# Point mutations in a minibinder against a cupin domain

The target was a cupin domain from Bacillota.

Target sequence: MEIERRENANGGKGTIFVKRILNEEELNGKCKMFAEVTIPAGCSLGYHVHSRESETYYIVKGQGEYNDNGTTRIVNPGDRTFTPDGCGHGIANNTEEELVFMALIIPD

Starting binder sequence: GPSREERRLRRQIRNQKEGIDWLKYAIKHPNSAEAKTARFFMGPEGIKKNLKKAQAHYKDLQRRLAKVLAAQ

This is the structural model for those sequences.
Amino acid sequence: MEIERRENANGGKGTIFVKRILNEEELNGKCKMFAEVTIPAGCSLGYHVHSRESETYYIVKGQGEYNDNGTTRIVNPGDRTFTPDGCGHGIANNTEEELVFMALIIPD
Amino acid sequence: GPSREERRLRRQIRNQKEGIDWLKYAIKHPNSAEAKTARFFMGPEGIKKNLKKAQAHYKDLQRRLAKVLAAQ
Repeated sequence: MEIERRENANGGKGTIFVKRILNEEELNGKCKMFAEVTIPAGCSLGYHVHSRESETYYIVKGQGEYNDNGTTRIVNPGDRTFTPDGCGHGIANNTEEELVFMALIIPD
Repeated sequence: GPSREERRLRRQIRNQKEGIDWLKYAIKHPNSAEAKTARFFMGPEGIKKNLKKAQAHYKDLQRRLAKVLAAQ
């Protein structure tokens, strides 16, 4: 499985890494993505709005500053987020350790 | 009472409006805490882009709700 590098993703800072766990055939049109995302220290995945889909993060390692449709909170390992259709979110790593989470996108 | 789909769509419309209101406020009040947070998470150019996408989807959700109501 290849790791995708994304610079300034959605207007965020620095680089993030996306490792897709399932390929398109295995997703079988039931999910749009199941991936492990790594955000190095000082990097972020910028705020973005989802359309005709929802996205869930499950935090595996590190700590994130998570913006949930305009409201910010801290997320830790074991926490999960849910961004419904039409809402947006973003997540930043303002710590000195890497942040790792699983991301799942389900179409509407 | 209202259908499951109608309740779901109404909830989605409410949630999306909250996000739209945040972005509109950030544009109108560029020195506010809301605007600083928005620029932090999406950059200065991302605010209008995300607002436009959210507003287009808000109209889509309203159209879908209207179809559900007309079918009842």

Nothing was measured at the bench: all structures and effects on binding were computed.

## Round 1: Phe41→Val

Given Phe41→Val, the model expected greatly diminished binding. In the binder's second helix, Phe41 had rested against target Glu65, Asn67, Thr72, Gly90 and Ile91, sharing a backbone hydrogen bond with target Tyr47. The variant could not be placed reliably, perhaps because valine was too short to span this patch.

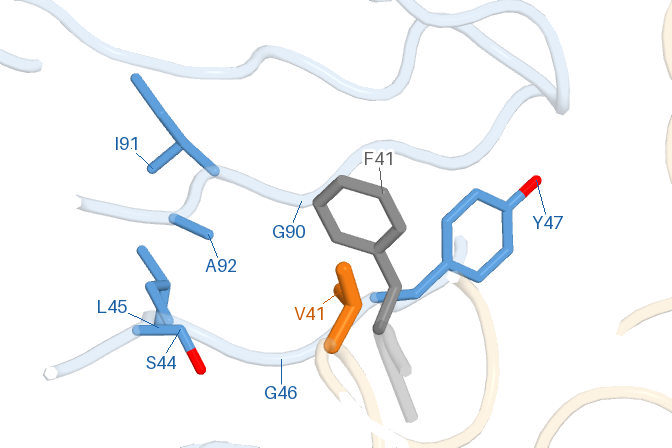
Phe41→Val is shown with the old side chain in gray, the new one in orange and target residues, including Tyr47, Gly90 and Ile91, in blue. In every panel, a dashed line is a polar contact in that particular model; the text goes by what most predictions agree on, which may be fewer bonds.

## Round 2: Phe41→Met

With Phe41→Met, affinity was predicted to fall sharply. Methionine kept the backbone hydrogen bond and the packing against target Asn67, Gly90 and Ile91, but lost Glu65 and Thr72. A flexible hydrophobic chain apparently could not replace the broad, rigid ring.

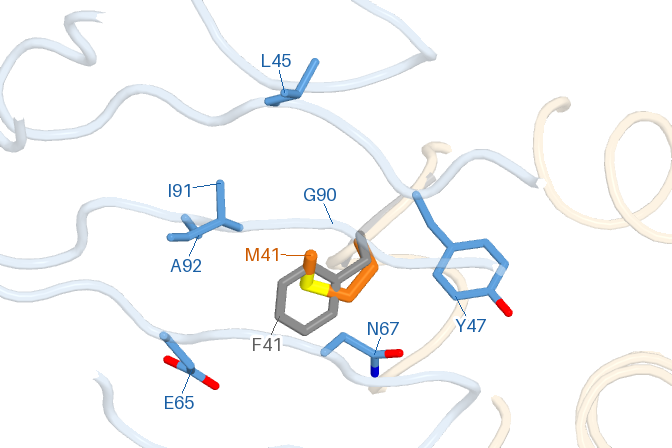
Phe41→Met is shown with target Glu65, Asn67, Gly90 and Ile91.

## Round 3: Trp22→Val

In the Trp22→Val variant, modelled binding was far weaker than in the parent sequence, the best design so far. Trp22, in the binder's first helix, had lain against target Tyr47 and Gly70. Valine offered much less surface for packing, and no dependable complex emerged.

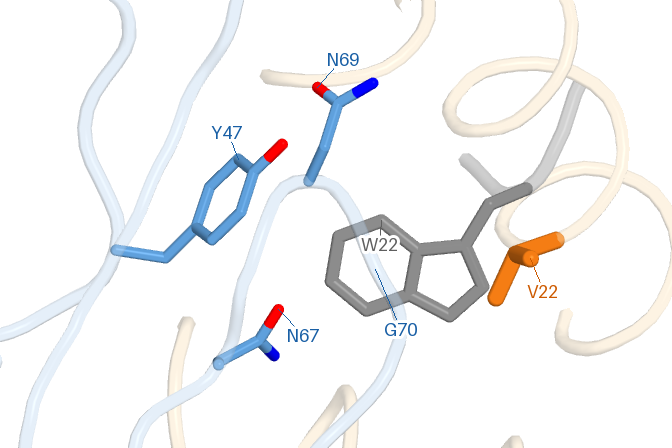
Trp22→Val is shown with target Tyr47 and Gly70.

## Round 4: Arg64→Trp

The Arg64→Trp variant's affinity was estimated to be close to that of the parent sequence, which was retained. In the binder's third helix, Arg64 had formed salt bridges with target Asp85 and Asp108 while touching the like-charged Arg52. Tryptophan made no lasting contact, and the bridges from binder Arg8 to target Asp108 and binder Asp60 to target Arg52 also disappeared. These charge pairs may have contributed little, or relief of the repulsion may have offset their loss.

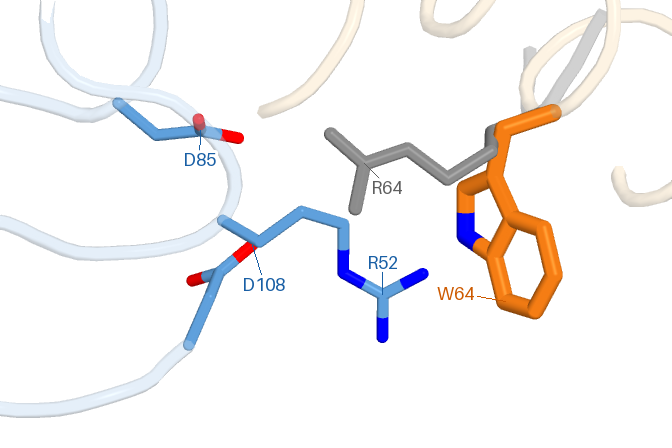
Arg64→Trp is shown with target Arg52, Asp85 and Asp108.

## Round 5: Met42→Gln

Given Met42→Gln, the model expected much poorer binding. Met42, in the binder's second helix, had leaned on target Tyr47, whereas the variant found no convincing placement. Glutamine is similar in length, so its polar amide probably suited the aromatic neighbour less well.

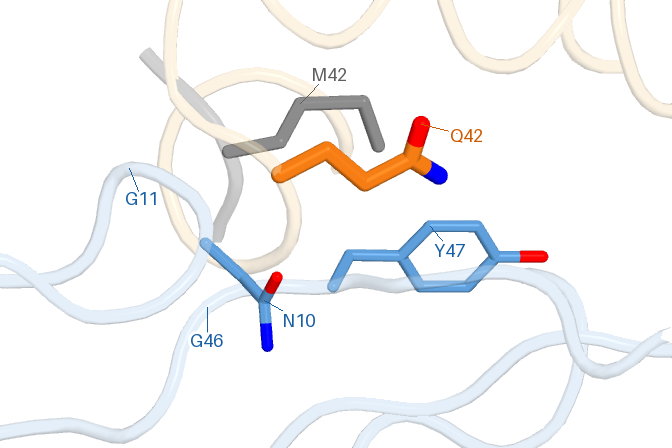
Met42→Gln is shown laid onto the earlier design's pose, with target Asn10, Gly11, Gly46 and Tyr47.

## Round 6: His57→Arg

With His57→Arg, affinity was predicted to decrease. In the binder's third helix, His57 had touched target Ser51, Asp85 and Gly86, hydrogen-bonding to Asp85. Arginine formed a salt bridge with Asp85 but brought its positive charge against target Arg52, a likely penalty. Among other shifts, binder Arg8 lost its bridge to target Asp108, and binder Phe41 lost contact with target Thr72.

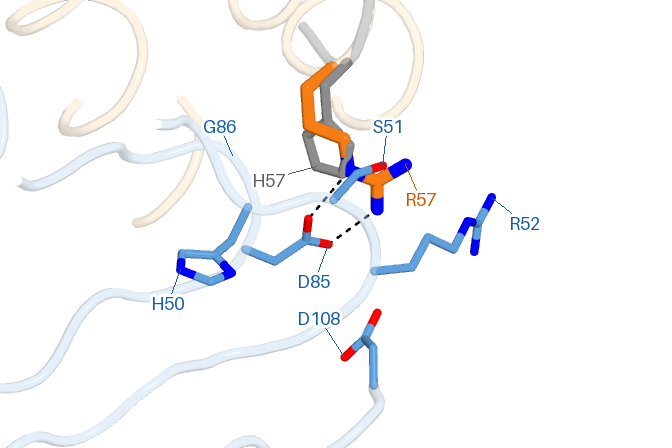
His57→Arg is shown with target Ser51, Arg52 and Asp85.

## Round 7: Trp22→Gln

In the Trp22→Gln variant, computed binding was far weaker than in the parent sequence. No trustworthy arrangement was obtained, but a small polar amide presumably could not reproduce tryptophan's packing against target Tyr47 and Gly70.

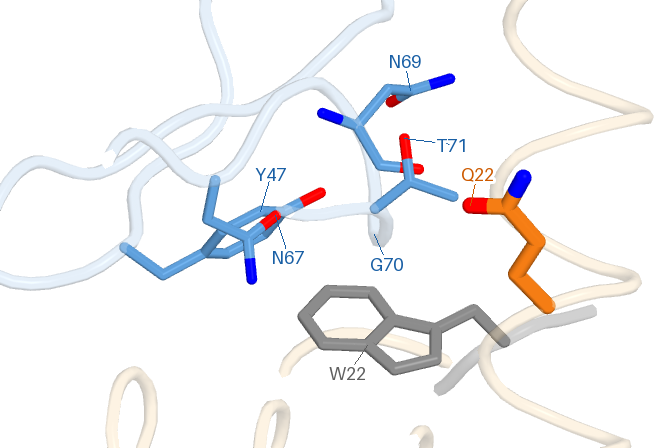
Trp22→Gln is shown with target Tyr47, Asn69 and Gly70.

## Round 8: Trp22→Phe

The Trp22→Phe variant's affinity was estimated to be far below that of the parent sequence. Its position on the target was also uncertain. Together with valine and glutamine, this suggested that covering target Tyr47 and Gly70 took the size and shape of tryptophan's double ring, beyond aromatic character alone.

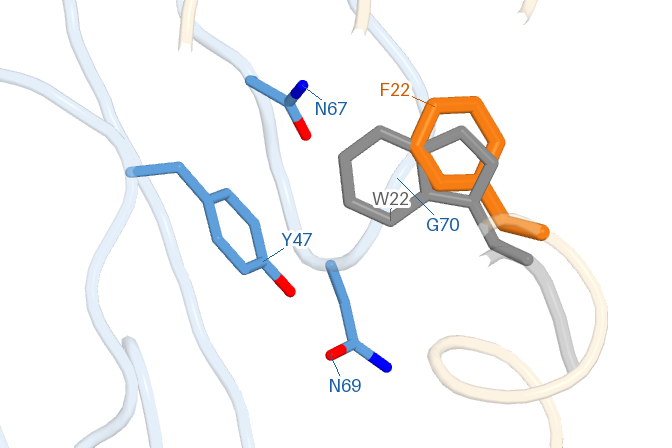
Trp22→Phe is shown with target Tyr47, Asn67 and Gly70.

## Round 9: Met42→Leu

Given Met42→Leu, the model expected severely diminished binding. It produced no reliable complex to inspect. Because leucine is also hydrophobic, the fit against target Tyr47 seemed to require methionine's slender, unbranched shape as well as its nonpolar character.

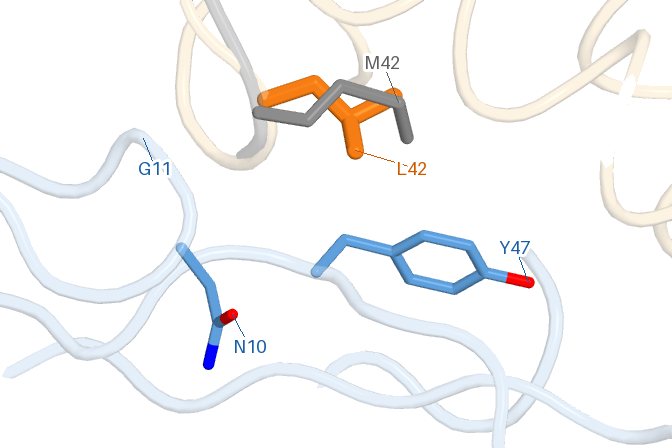
Met42→Leu is shown with target Asn10, Gly11 and Tyr47.

## Round 10: Glu18→Lys

With Glu18→Lys, affinity was predicted to increase, and the variant became the parent sequence. Both residues, in the binder's first helix, only grazed target Asn69, although binder Phe40 gained a contact with target Lys13. The local contacts did not explain the gain; the charge reversal may have acted at longer range.

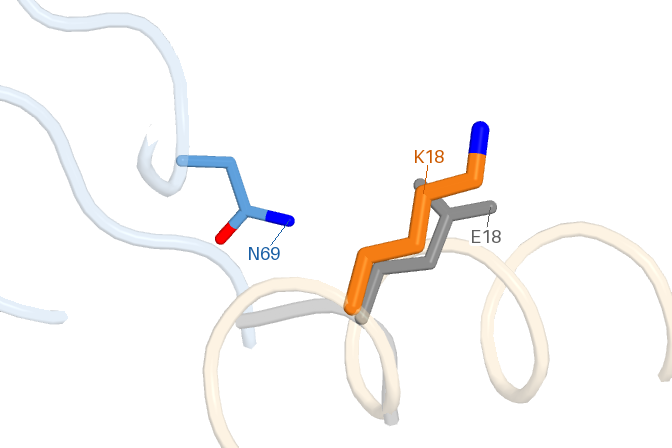
Glu18→Lys is shown with target Asn69.

## Round 11: His57→Phe

In the His57→Phe variant, modelled binding was far weaker than in the new parent sequence. There, His57 had hydrogen-bonded to target Ser51. Phenylalanine touched target Val49, Ser51 and Gly86 but could not form that bond. Binder Asn50 lost its packing against Val49, binder Lys53 its hydrogen bond to the Val49 backbone, and binder Phe40 its contact with target Lys13. The larger ring may have crowded the site.

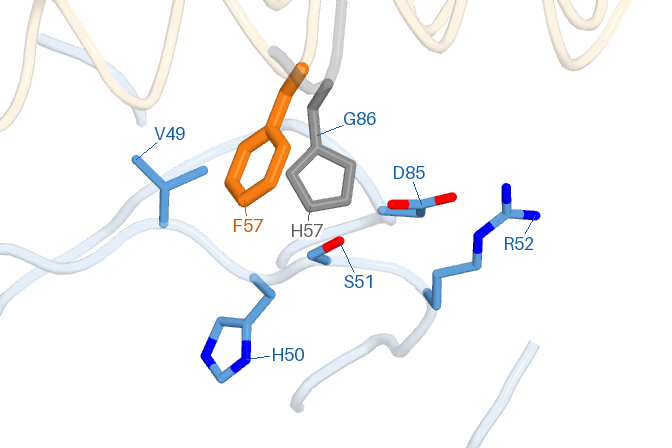
His57→Phe is shown with target Val49, Ser51 and Gly86.

## Round 12: Phe41→Ala

The Phe41→Ala variant's affinity was estimated to be much lower than that of the parent sequence. Alanine preserved the backbone hydrogen bond with target Tyr47 but none of the ring's packing, and binder Arg8 lost its salt bridge. As with valine and methionine, the missing ring was the likely cause.

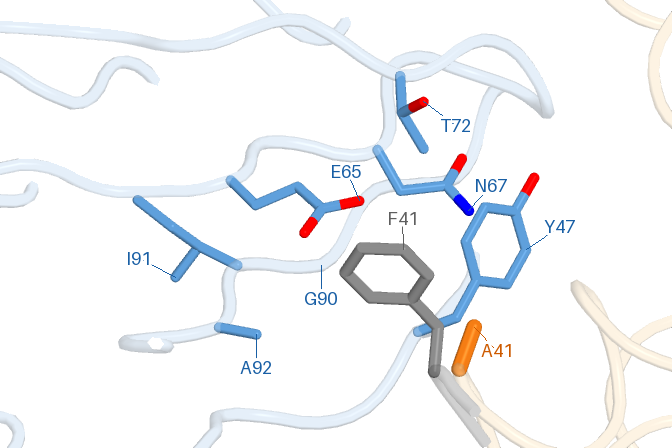
Phe41→Ala is shown with target Tyr47, Glu65, Asn67 and Ile91.

## Round 13: Asn50→Tyr

Given Asn50→Tyr, the model expected greatly reduced binding. Asn50, in the binder's third helix, had hydrogen-bonded to the backbone of target Tyr47 and touched both Tyr47 and Val49. Tyrosine kept only the Tyr47 interactions. Binder Asn15 gained a contact with target Cys87, but binder Phe40, Phe41 and Lys53 all lost interactions, suggesting that the added bulk disturbed the wider fit.

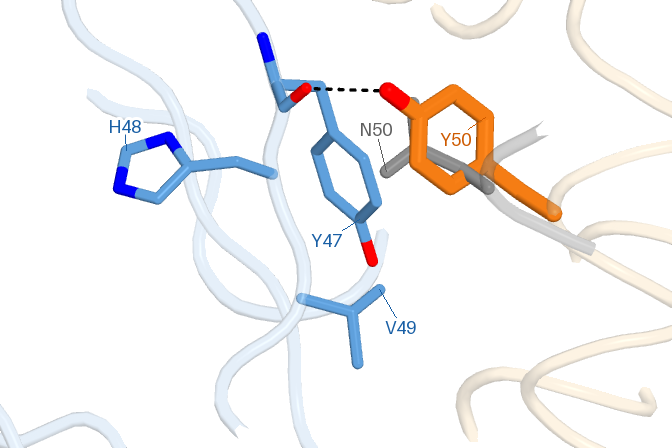
Asn50→Tyr is shown with target Tyr47, His48 and Val49.

## Round 14: Gln16→Ser

With Gln16→Ser, affinity was predicted to rise, and the mutation joined Glu18→Lys in the parent sequence. Like glutamine, serine in the binder's first helix touched target Gly86 and hydrogen-bonded to its backbone. Binder Asn50 and Lys53 lost contact with target Val49, so the contacts alone did not account for the improvement. A shorter side chain may have given up less freedom in making the same bond.

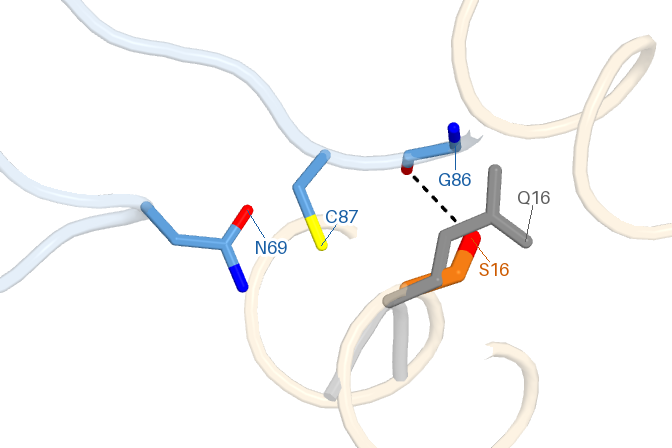
Gln16→Ser is shown with target Asn69, Gly86 and Cys87.

## Round 15: Asn50→Tyr

In the Asn50→Tyr variant, now carrying Ser16, computed binding was again far weaker than in the parent sequence. Tyrosine retained asparagine's interactions with target Tyr47 and added a hydrogen bond to the backbone of target Asn10. These contacts left the drop unexplained, though excess bulk would fit both attempts.

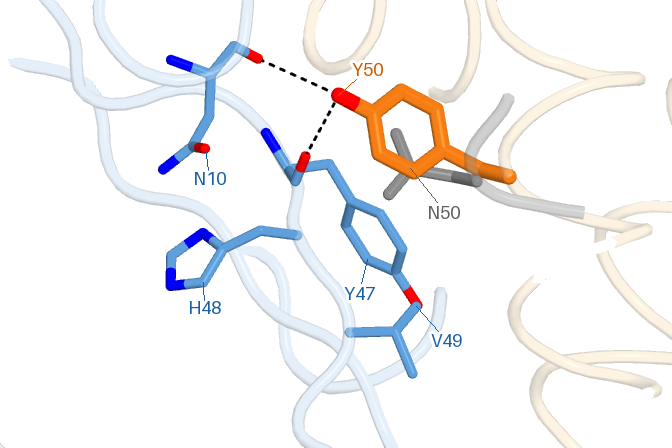
Asn50→Tyr is shown with target Asn10, Tyr47 and Val49.

## Round 16: His57→Val

The His57→Val variant's affinity was estimated to be higher than that of the parent sequence, and the mutation was kept. Valine still touched target Ser51 but gave up histidine's hydrogen bond to it and the contact with target Val49, which binder Lys53 now reached again. Since the larger arginine and phenylalanine had fared worse in earlier parents, compactness probably mattered more here than hydrogen bonding.

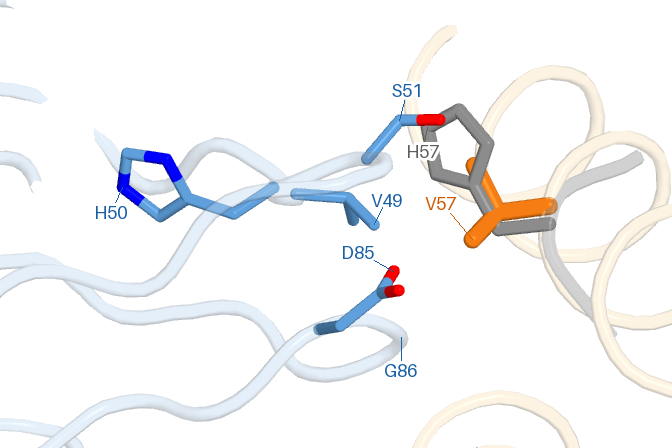
His57→Val is shown with target Val49, Ser51 and Asp85.

## Glu18→Lys + Gln16→Ser + His57→Val

The best design carried these three mutations. It had a confidently modelled interface and was predicted to bind far better than the starting design.

Final sequence: GPSREERRLRRQIRNSKKGIDWLKYAIKHPNSAEAKTARFFMGPEGIKKNLKKAQAVYKDLQRRLAKVLAAQ

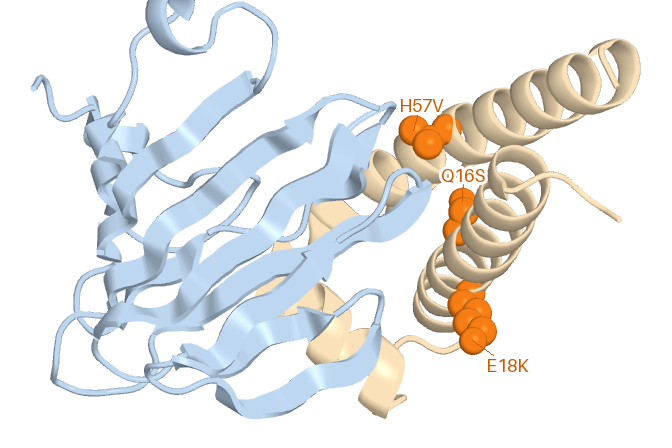
The final complex is shown with the target in pale blue, the binder in pale orange and the side chains of binder Ser16, Lys18 and Val57 as orange spheres.

## What the predictions favored

The interface appeared to rest on binder Trp22, Phe41, Met42 and Asn50, all gathered around target Tyr47. The predictions favored tryptophan's large ring at 22, a phenyl ring at 41, an unbranched nonpolar chain at 42 and a small hydrogen-bonding residue at 50, although only tyrosine was compared there. Around this core, they preferred a short polar side chain at 16, lysine over glutamate at 18 and compact valine at 57. Binder Arg64 seemed replaceable despite its salt bridges.

The predictions disfavored shrinking the binder's aromatic residues at 22 and 41, adding polarity or branching at 42, and placing bulky side chains at 50 or 57, including a positive one beside target Arg52. Even conservative substitutions were costly in the core, and an extra hydrogen bond or salt bridge was no guarantee of better predicted binding.